# Designing a minibinder against a Curtobacterium protein

The surface this binder covers centres on an exposed β-strand edge, with a helix on one side and the open face of a sheet on the other. It belongs to a regulator of ribonuclease activity B domain-containing protein from Curtobacterium, and the sequence shown may be just one domain. All structures and binding effects here are model predictions, so experiments might show something different.

Target sequence: MPKTTLAKHLALDADQLAQRRALGDRLDRPRFVDHVAAFRSLAAAEAAADDLRALGYTATVKKGLFRTSLEAARPERLDGTEPERFVTEVFGVVDRHGGAYDGWGAAVIPPGSD

Starting binder, 69 residues: MRRLRSEDPDIEMYLLPGGVIVVLFPPGAPFLFGVSEPPEISDEFVEIVFRLGRRSAERRRAAREAARR

The two are predicted to dock like this:
Amino acid sequence: MPKTTLAKHLALDADQLAQRRALGDRLDRPRFVDHVAAFRSLAAAEAAADDLRALGYTATVKKGLFRTSLEAARPERLDGTEPERFVTEVFGVVDRHGGAYDGWGAAVIPPGSD
Amino acid sequence: MRRLRSEDPDIEMYLLPGGVIVVLFPPGAPFLFGVSEPPEISDEFVEIVFRLGRRSAERRRAAREAARR
Repeated sequence: MPKTTLAKHLALDADQLAQRRALGDRLDRPRFVDHVAAFRSLAAAEAAADDLRALGYTATVKKGLFRTSLEAARPERLDGTEPERFVTEVFGVVDRHGGAYDGWGAAVIPPGSD
Repeated sequence: MRRLRSEDPDIEMYLLPGGVIVVLFPPGAPFLFGVSEPPEISDEFVEIVFRLGRRSAERRRAAREAARR
């Protein structure tokens, strides 16, 4: 199974951030960012989850019918270089443990009184 | 734009150009998830993104309720 590179994920982040800007997302406001990765081995996913927890993420491993998945979350801002920073960090942990990083998501924080 | 399956008929999911999945939870704000090249957009993966979006909406609802007290 070919793995997507870090450089490709960083390039794809531009598309998500453009969509967020078009929706008026308040990028400088913290919100939970959820990361997803796939592993061939439960043990590898759990080791990656432990490393992510040590870095401040909540992390869970779920074994499905066709994949073992890692889900990790932490509050993050989306402005400036923040997405590059957290994607680089999580991708690195996942890749070190032999997983395939799938991407990240978060809620839109719409324009408002805050 | 391609509509993705969802177990909840009141929740809509779409795959946009550029690998962005949008999950809509009226009346809440949308949840966006960026994927690299569509990993075979399997039912299992769609379910993961759906669950993340629901959790995000629940977090926001809980935070609003706490702030009103």

The binder's fourth strand and the loop before it form backbone hydrogen bonds with target W104, A106 and V108. The binder's helix lies across the sheet, over target F32, D34 and V36. Each design is compared with the parent sequence, the best so far, and its substitutions carry forward only if it improves on that parent.

## L to K at position 32 and R to K at position 51

According to the prediction, these two lysines make the binder worse at holding the target. Binder K32 keeps the leucine's backbone hydrogen bonds and its packing against target R20, L23 and V108, and adds a hydrogen bond to Q19. Binder K51 loses the arginine's salt bridge to target E71 while staying near the positive K62. Either charge may be poorly placed, and this design cannot separate their effects.

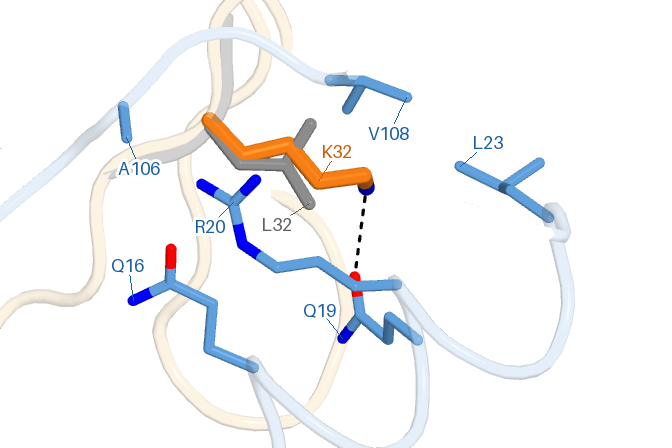
L to K at position 32, with the old side chain gray, the new one orange, and target residues including Q19, R20, L23 and V108 blue. Each close-up shows one of several predicted models, with close polar atoms joined by dashes; the text goes by what most predictions agree on, which may be fewer bonds.

## E to L at position 37

With leucine at position 37, the modelled binder falls far behind the parent sequence. The glutamate in this loop forms a salt bridge with target K8, whereas leucine settles against target D102 and G103. The whole binder shifts, and its strand takes new backbone partners, with binder L32 bonding to target V108 and binder G34 to target A106. A hydrophobic side chain here may draw the binder into a less favorable alignment.

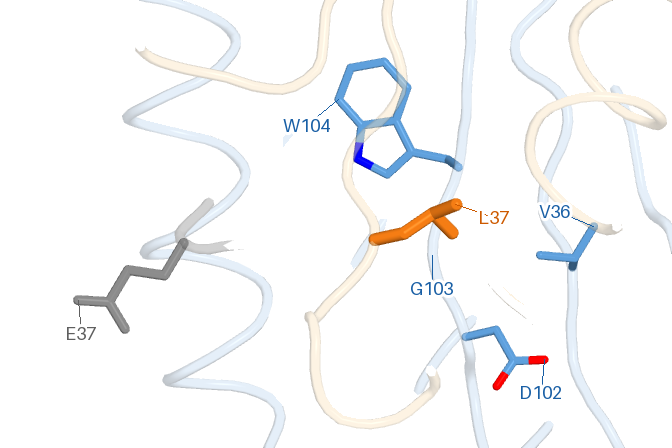
E to L at position 37 near target D102 and G103, with the old binder laid onto the new pose.

## R to V at position 51

In this binder, R to V at position 51 leaves predicted binding about the same. Arginine pairs with target E71 but also lies against the like-charged K62, while valine makes no lasting contact. The lost attraction and the relieved repulsion may roughly cancel. Losing this salt bridge is therefore unlikely, by itself, to explain the double lysine result.

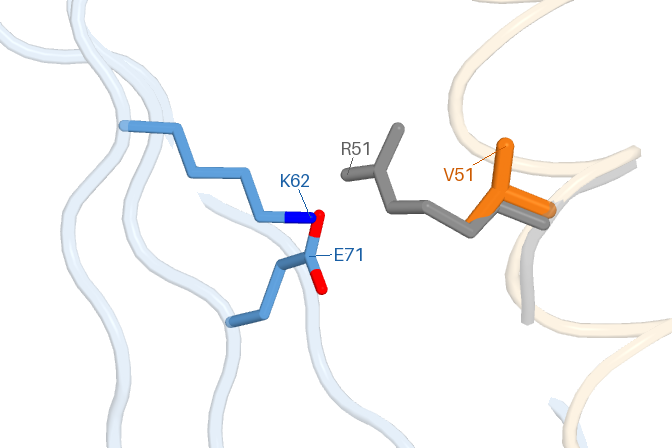
R to V at position 51, beside target K62 and E71.

## I to S at position 48

The prediction is that I to S at position 48 weakens the binder's hold. Isoleucine reaches from the helix to target V36, a contact that the small, polar serine cannot maintain. One turn away, binder E44 also loses its contact with target R67 and its hydrogen bond to the L65 backbone. Nonpolar packing on V36 probably helps seat the helix.

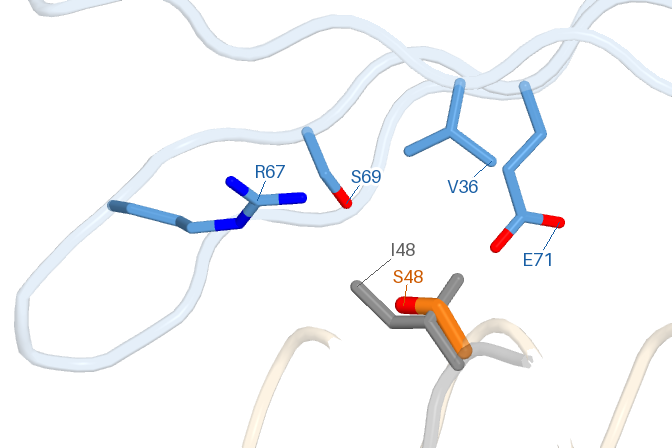
I to S at position 48, with target V36, R67, S69 and E71.

## F to W at position 33 and E to D at position 37

With both substitutions in place, the binder is predicted to underperform the parent sequence. Binder W33 keeps the phenylalanine's contacts with target V36 and G103 through G105, reaches D34 and H35, and hydrogen bonds to the D102 backbone. Binder D37, shorter than glutamate, no longer pairs with target K8. Either change could be responsible, but the larger ring's extra contacts do not guarantee a better design.

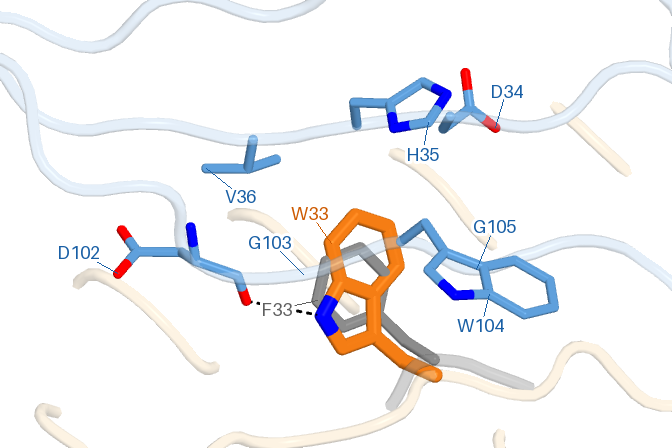
F to W at position 33, among target residues including D34, V36, D102 and W104.

## L to M at position 16

L to M at position 16 does not appreciably alter computed binding. Both side chains, on the binder's second strand, only graze target Q19, although the backbone of binder P17 gains a hydrogen bond to that residue. Exchanging similar nonpolar residues at the rim plausibly changes too little to matter.

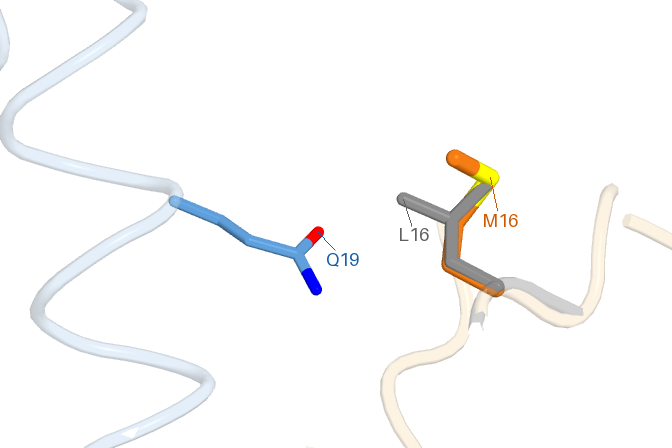
L to M at position 16, next to target Q19.

## V to Y at position 20

According to the model, V to Y at position 20 makes the binder worse at holding the target. Valine, on the third strand, rests against Q16 of the target helix. Tyrosine finds no steady partner, and binder L32 also loses touch with target L23. The large ring may not fit where the compact valine does, loosening this side of the interface.

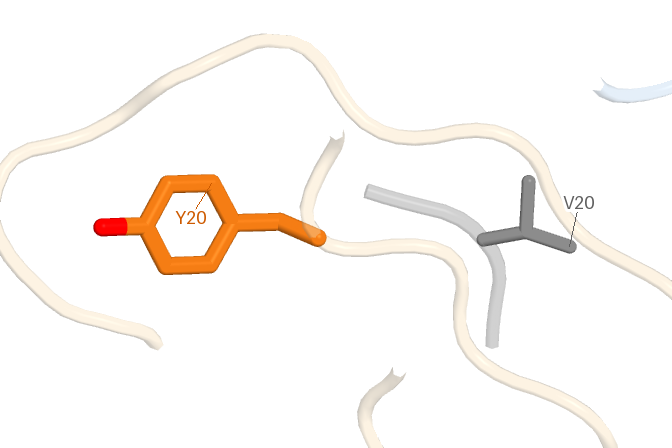
V to Y at position 20, with the old binder laid onto the new pose and no target residue near enough to draw.

## G to K at position 18 and I to H at position 48

With lysine at 18 and histidine at 48, the binder is expected to trail the parent sequence. The loop glycine only brushes the target, whereas binder K18 forms a salt bridge with target D15. Binder H48 still touches target V36 and adds a hydrogen bond to E71. However, binder E44 loses contacts with target L65 and R67, and binder R51 stops packing against target K62. The E44 losses echo the serine design, hinting that polar residues at 48 unsettle the helix, though K18 may also contribute.

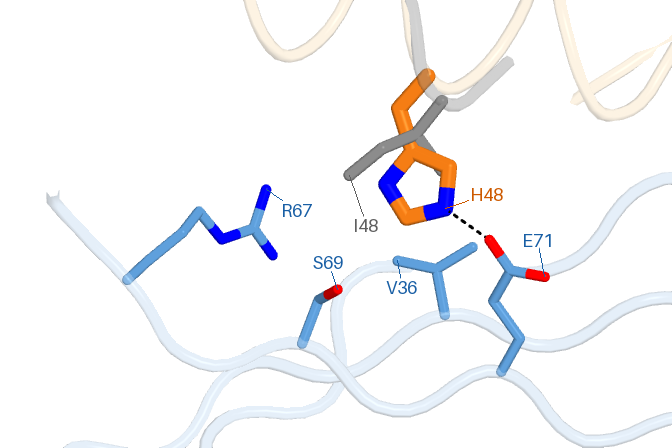
I to H at position 48, with target V36, R67, S69 and E71.

## A to L at position 29 and F to Y at position 31

Together, these substitutions leave predicted binding essentially unchanged. Binder L29 lies against target P110, as alanine does. Binder Y31 preserves the ring's packing on target G105 and A106, and its hydroxyl adds a hydrogen bond to D34. Both changes may be nearly neutral, or one may offset the other. The starting binder remains the parent sequence.

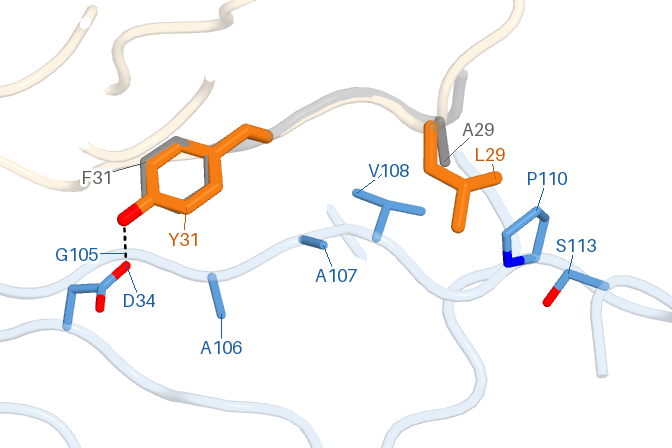
A to L at position 29 and F to Y at position 31, near target D34, G105, A106 and P110.

## F to Y at position 31 and E to N at position 37

According to the prediction, this pair makes the binder better at holding the target. Binder Y31 again adds a hydrogen bond to target D34 while keeping its packing. Binder N37 gives up the salt bridge to target K8 and only skims P2, so that bridge is evidently dispensable.

Tyrosine suits a flat patch bordered by a carboxylate, and a neutral, polar asparagine may suit the loop. Neither is tested alone, so the gain belongs to the pair. Both carry forward into the new parent sequence.

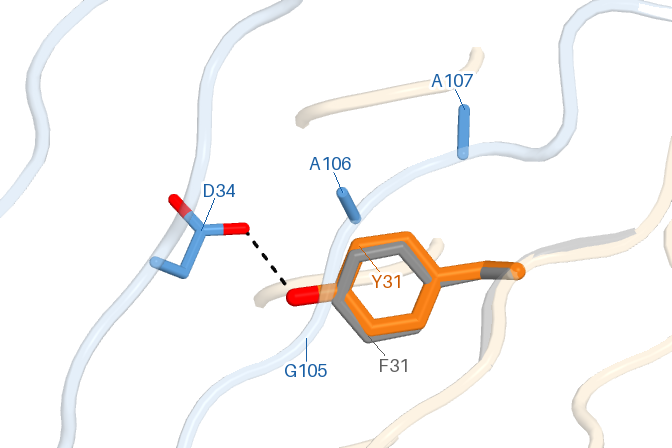
F to Y at position 31, with target D34, G105, A106 and A107.

## V to I at position 35 and F to W at position 45

With these two larger side chains, the modelled binder underperforms the new parent sequence. Position 35, on the fourth strand, makes only glancing contact before and after. Binder W45 covers target V36 and D102, as phenylalanine does in this parent, but binder I48 loses its contact with V36. Tryptophan may crowd its helical neighbor, although an effect of I35 cannot be excluded.

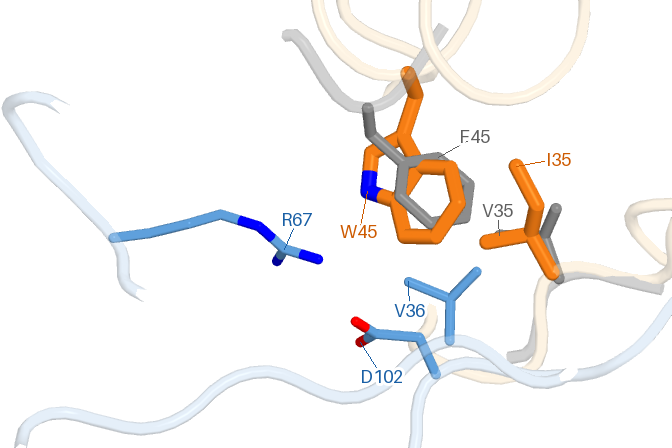
V to I at position 35 and F to W at position 45, with target V36, R67 and D102.

## L to F at position 52

In this binder, L to F at position 52 has little effect on predicted binding. Leucine reaches from the helix to target D34, and phenylalanine extends that contact to V36 and E71. Binder Y31 gains a hydrogen bond to the target G105 backbone, while binder L16 and L32 lose contact with target Q19. Gains on the sheet may be offset by losses at the target helix.

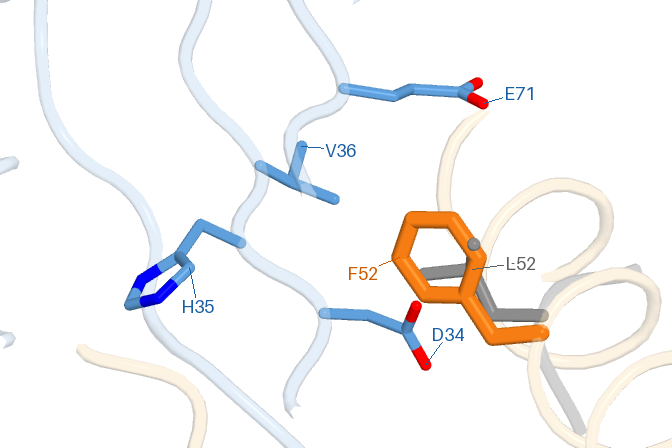
L to F at position 52, over target D34, H35, V36 and E71.

## E to N at position 44

By the model's estimate, E to N at position 44 makes the binder no better or worse at holding the target. Glutamate, early in the helix, leans on target R67, while asparagine has no stable contact. This touch on a target loop seems to contribute little.

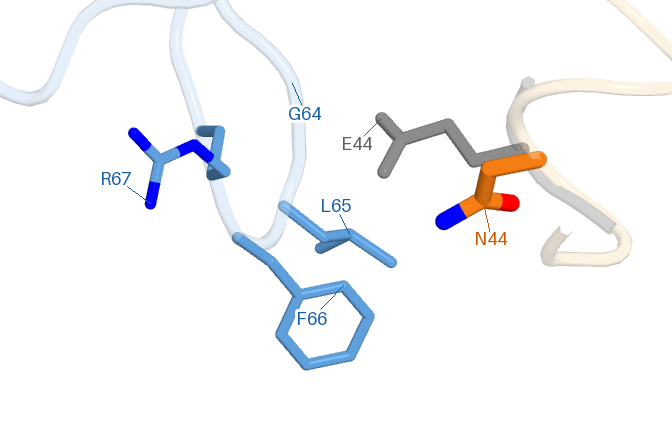
E to N at position 44, beside target G64, L65, F66 and R67.

## F to L at position 45

With leucine at position 45, the binder is predicted to match the parent sequence. Leucine keeps the phenylalanine's contacts with target V36 and D102. Binder S36 gains a hydrogen bond to the target Y101 backbone and binder I48 reaches target E71, without net benefit. A medium-sized nonpolar side chain appears sufficient here.

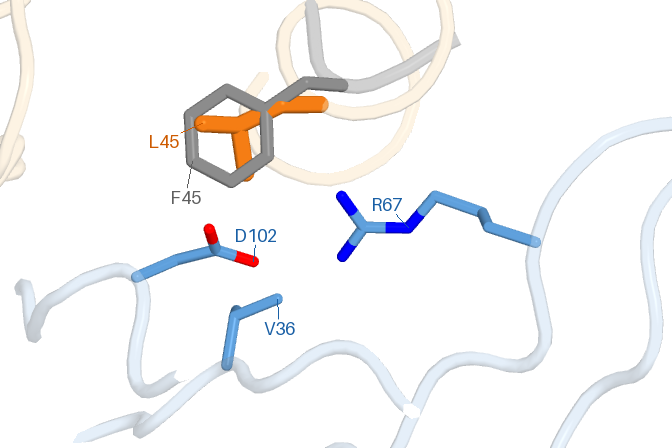
F to L at position 45, with target V36, R67 and D102.

## F to W at position 45 and R to W at position 59

These two tryptophans sharply reduce predicted binding. Binder W45 touches target D102 but loses the phenylalanine's contact with V36. Farther along the helix, binder R59 lies against target F32, whereas W59 finds no lasting partner. The helix may suffer from losing support at two points. Both designs containing W45 fare worse, but neither isolates it.

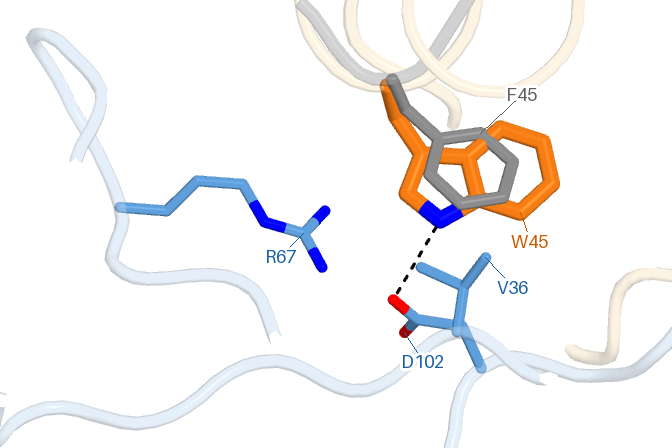
F to W at position 45, near target V36, R67 and D102.

## R to V at position 54

According to the prediction, R to V at position 54 makes the binder better at holding the target. Neither side chain at this helix position makes steady contact with the target, so the contacts do not explain the gain. The substitution carries forward.

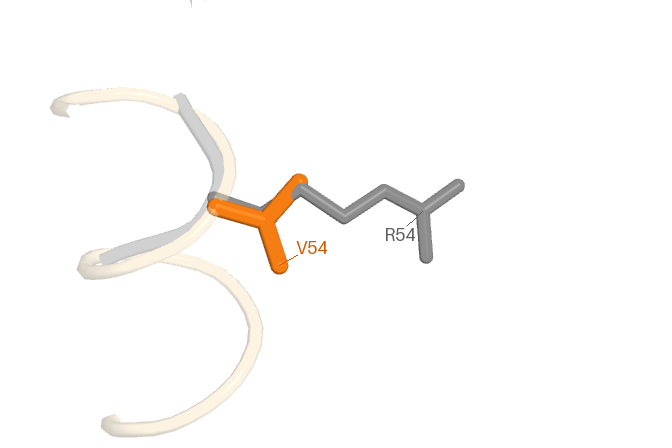
R to V at position 54, with no target residue close enough to draw.

## The resulting binder

The best design combines F to Y at position 31, E to N at position 37 and R to V at position 54. It is predicted to bind far better than the starting binder, and its interface is modelled with confidence.

Final sequence: MRRLRSEDPDIEMYLLPGGVIVVLFPPGAPYLFGVSNPPEISDEFVEIVFRLGVRSAERRRAAREAARR

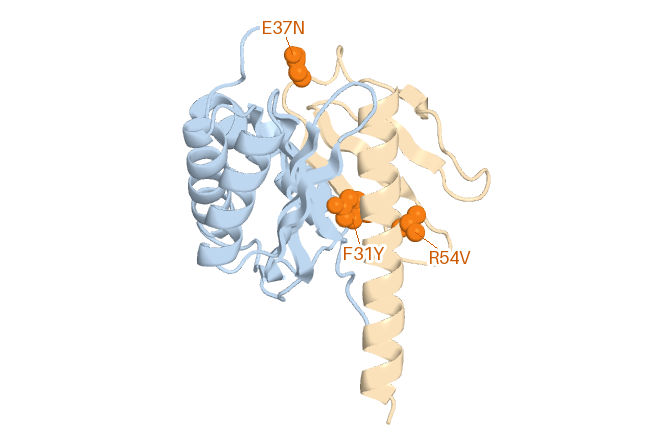
The whole final complex, with the target pale blue, the binder pale orange and the side chains that differ from the start as orange spheres.

## What this target wants from a binder

The predictions favor a binder whose P30, L32 and G34 pair through their backbones with target V108, A106 and W104. Along this stretch, the best design places aromatic rings at 31 and 33 over the target's glycine-rich strand, with Y31 also bonding to target D34. Leucine at 32 and a compact valine at 20 meet the target helix.

On the binder helix, the predictions favor nonpolar cover for target V36, with isoleucine at 48 and phenylalanine or leucine at 45. Position 52 accepts leucine or phenylalanine, and binder R55 and R59 form salt bridges with target D34 in the final model. Positions 44 and 51 tolerate losing their contacts. Away from the main contacts, valine is favored at 54, as is asparagine at 37 when paired with Y31.

The predictions argue against leucine at 37, serine at 48 and tyrosine at 20. With less certainty, because each comes with a second substitution, they also discourage lysine at 32, histidine at 48 and tryptophan at 33, 45 or 59. Overall, they favor preserving the strand pairing and the snug packing around target V36 over simply adding contacts.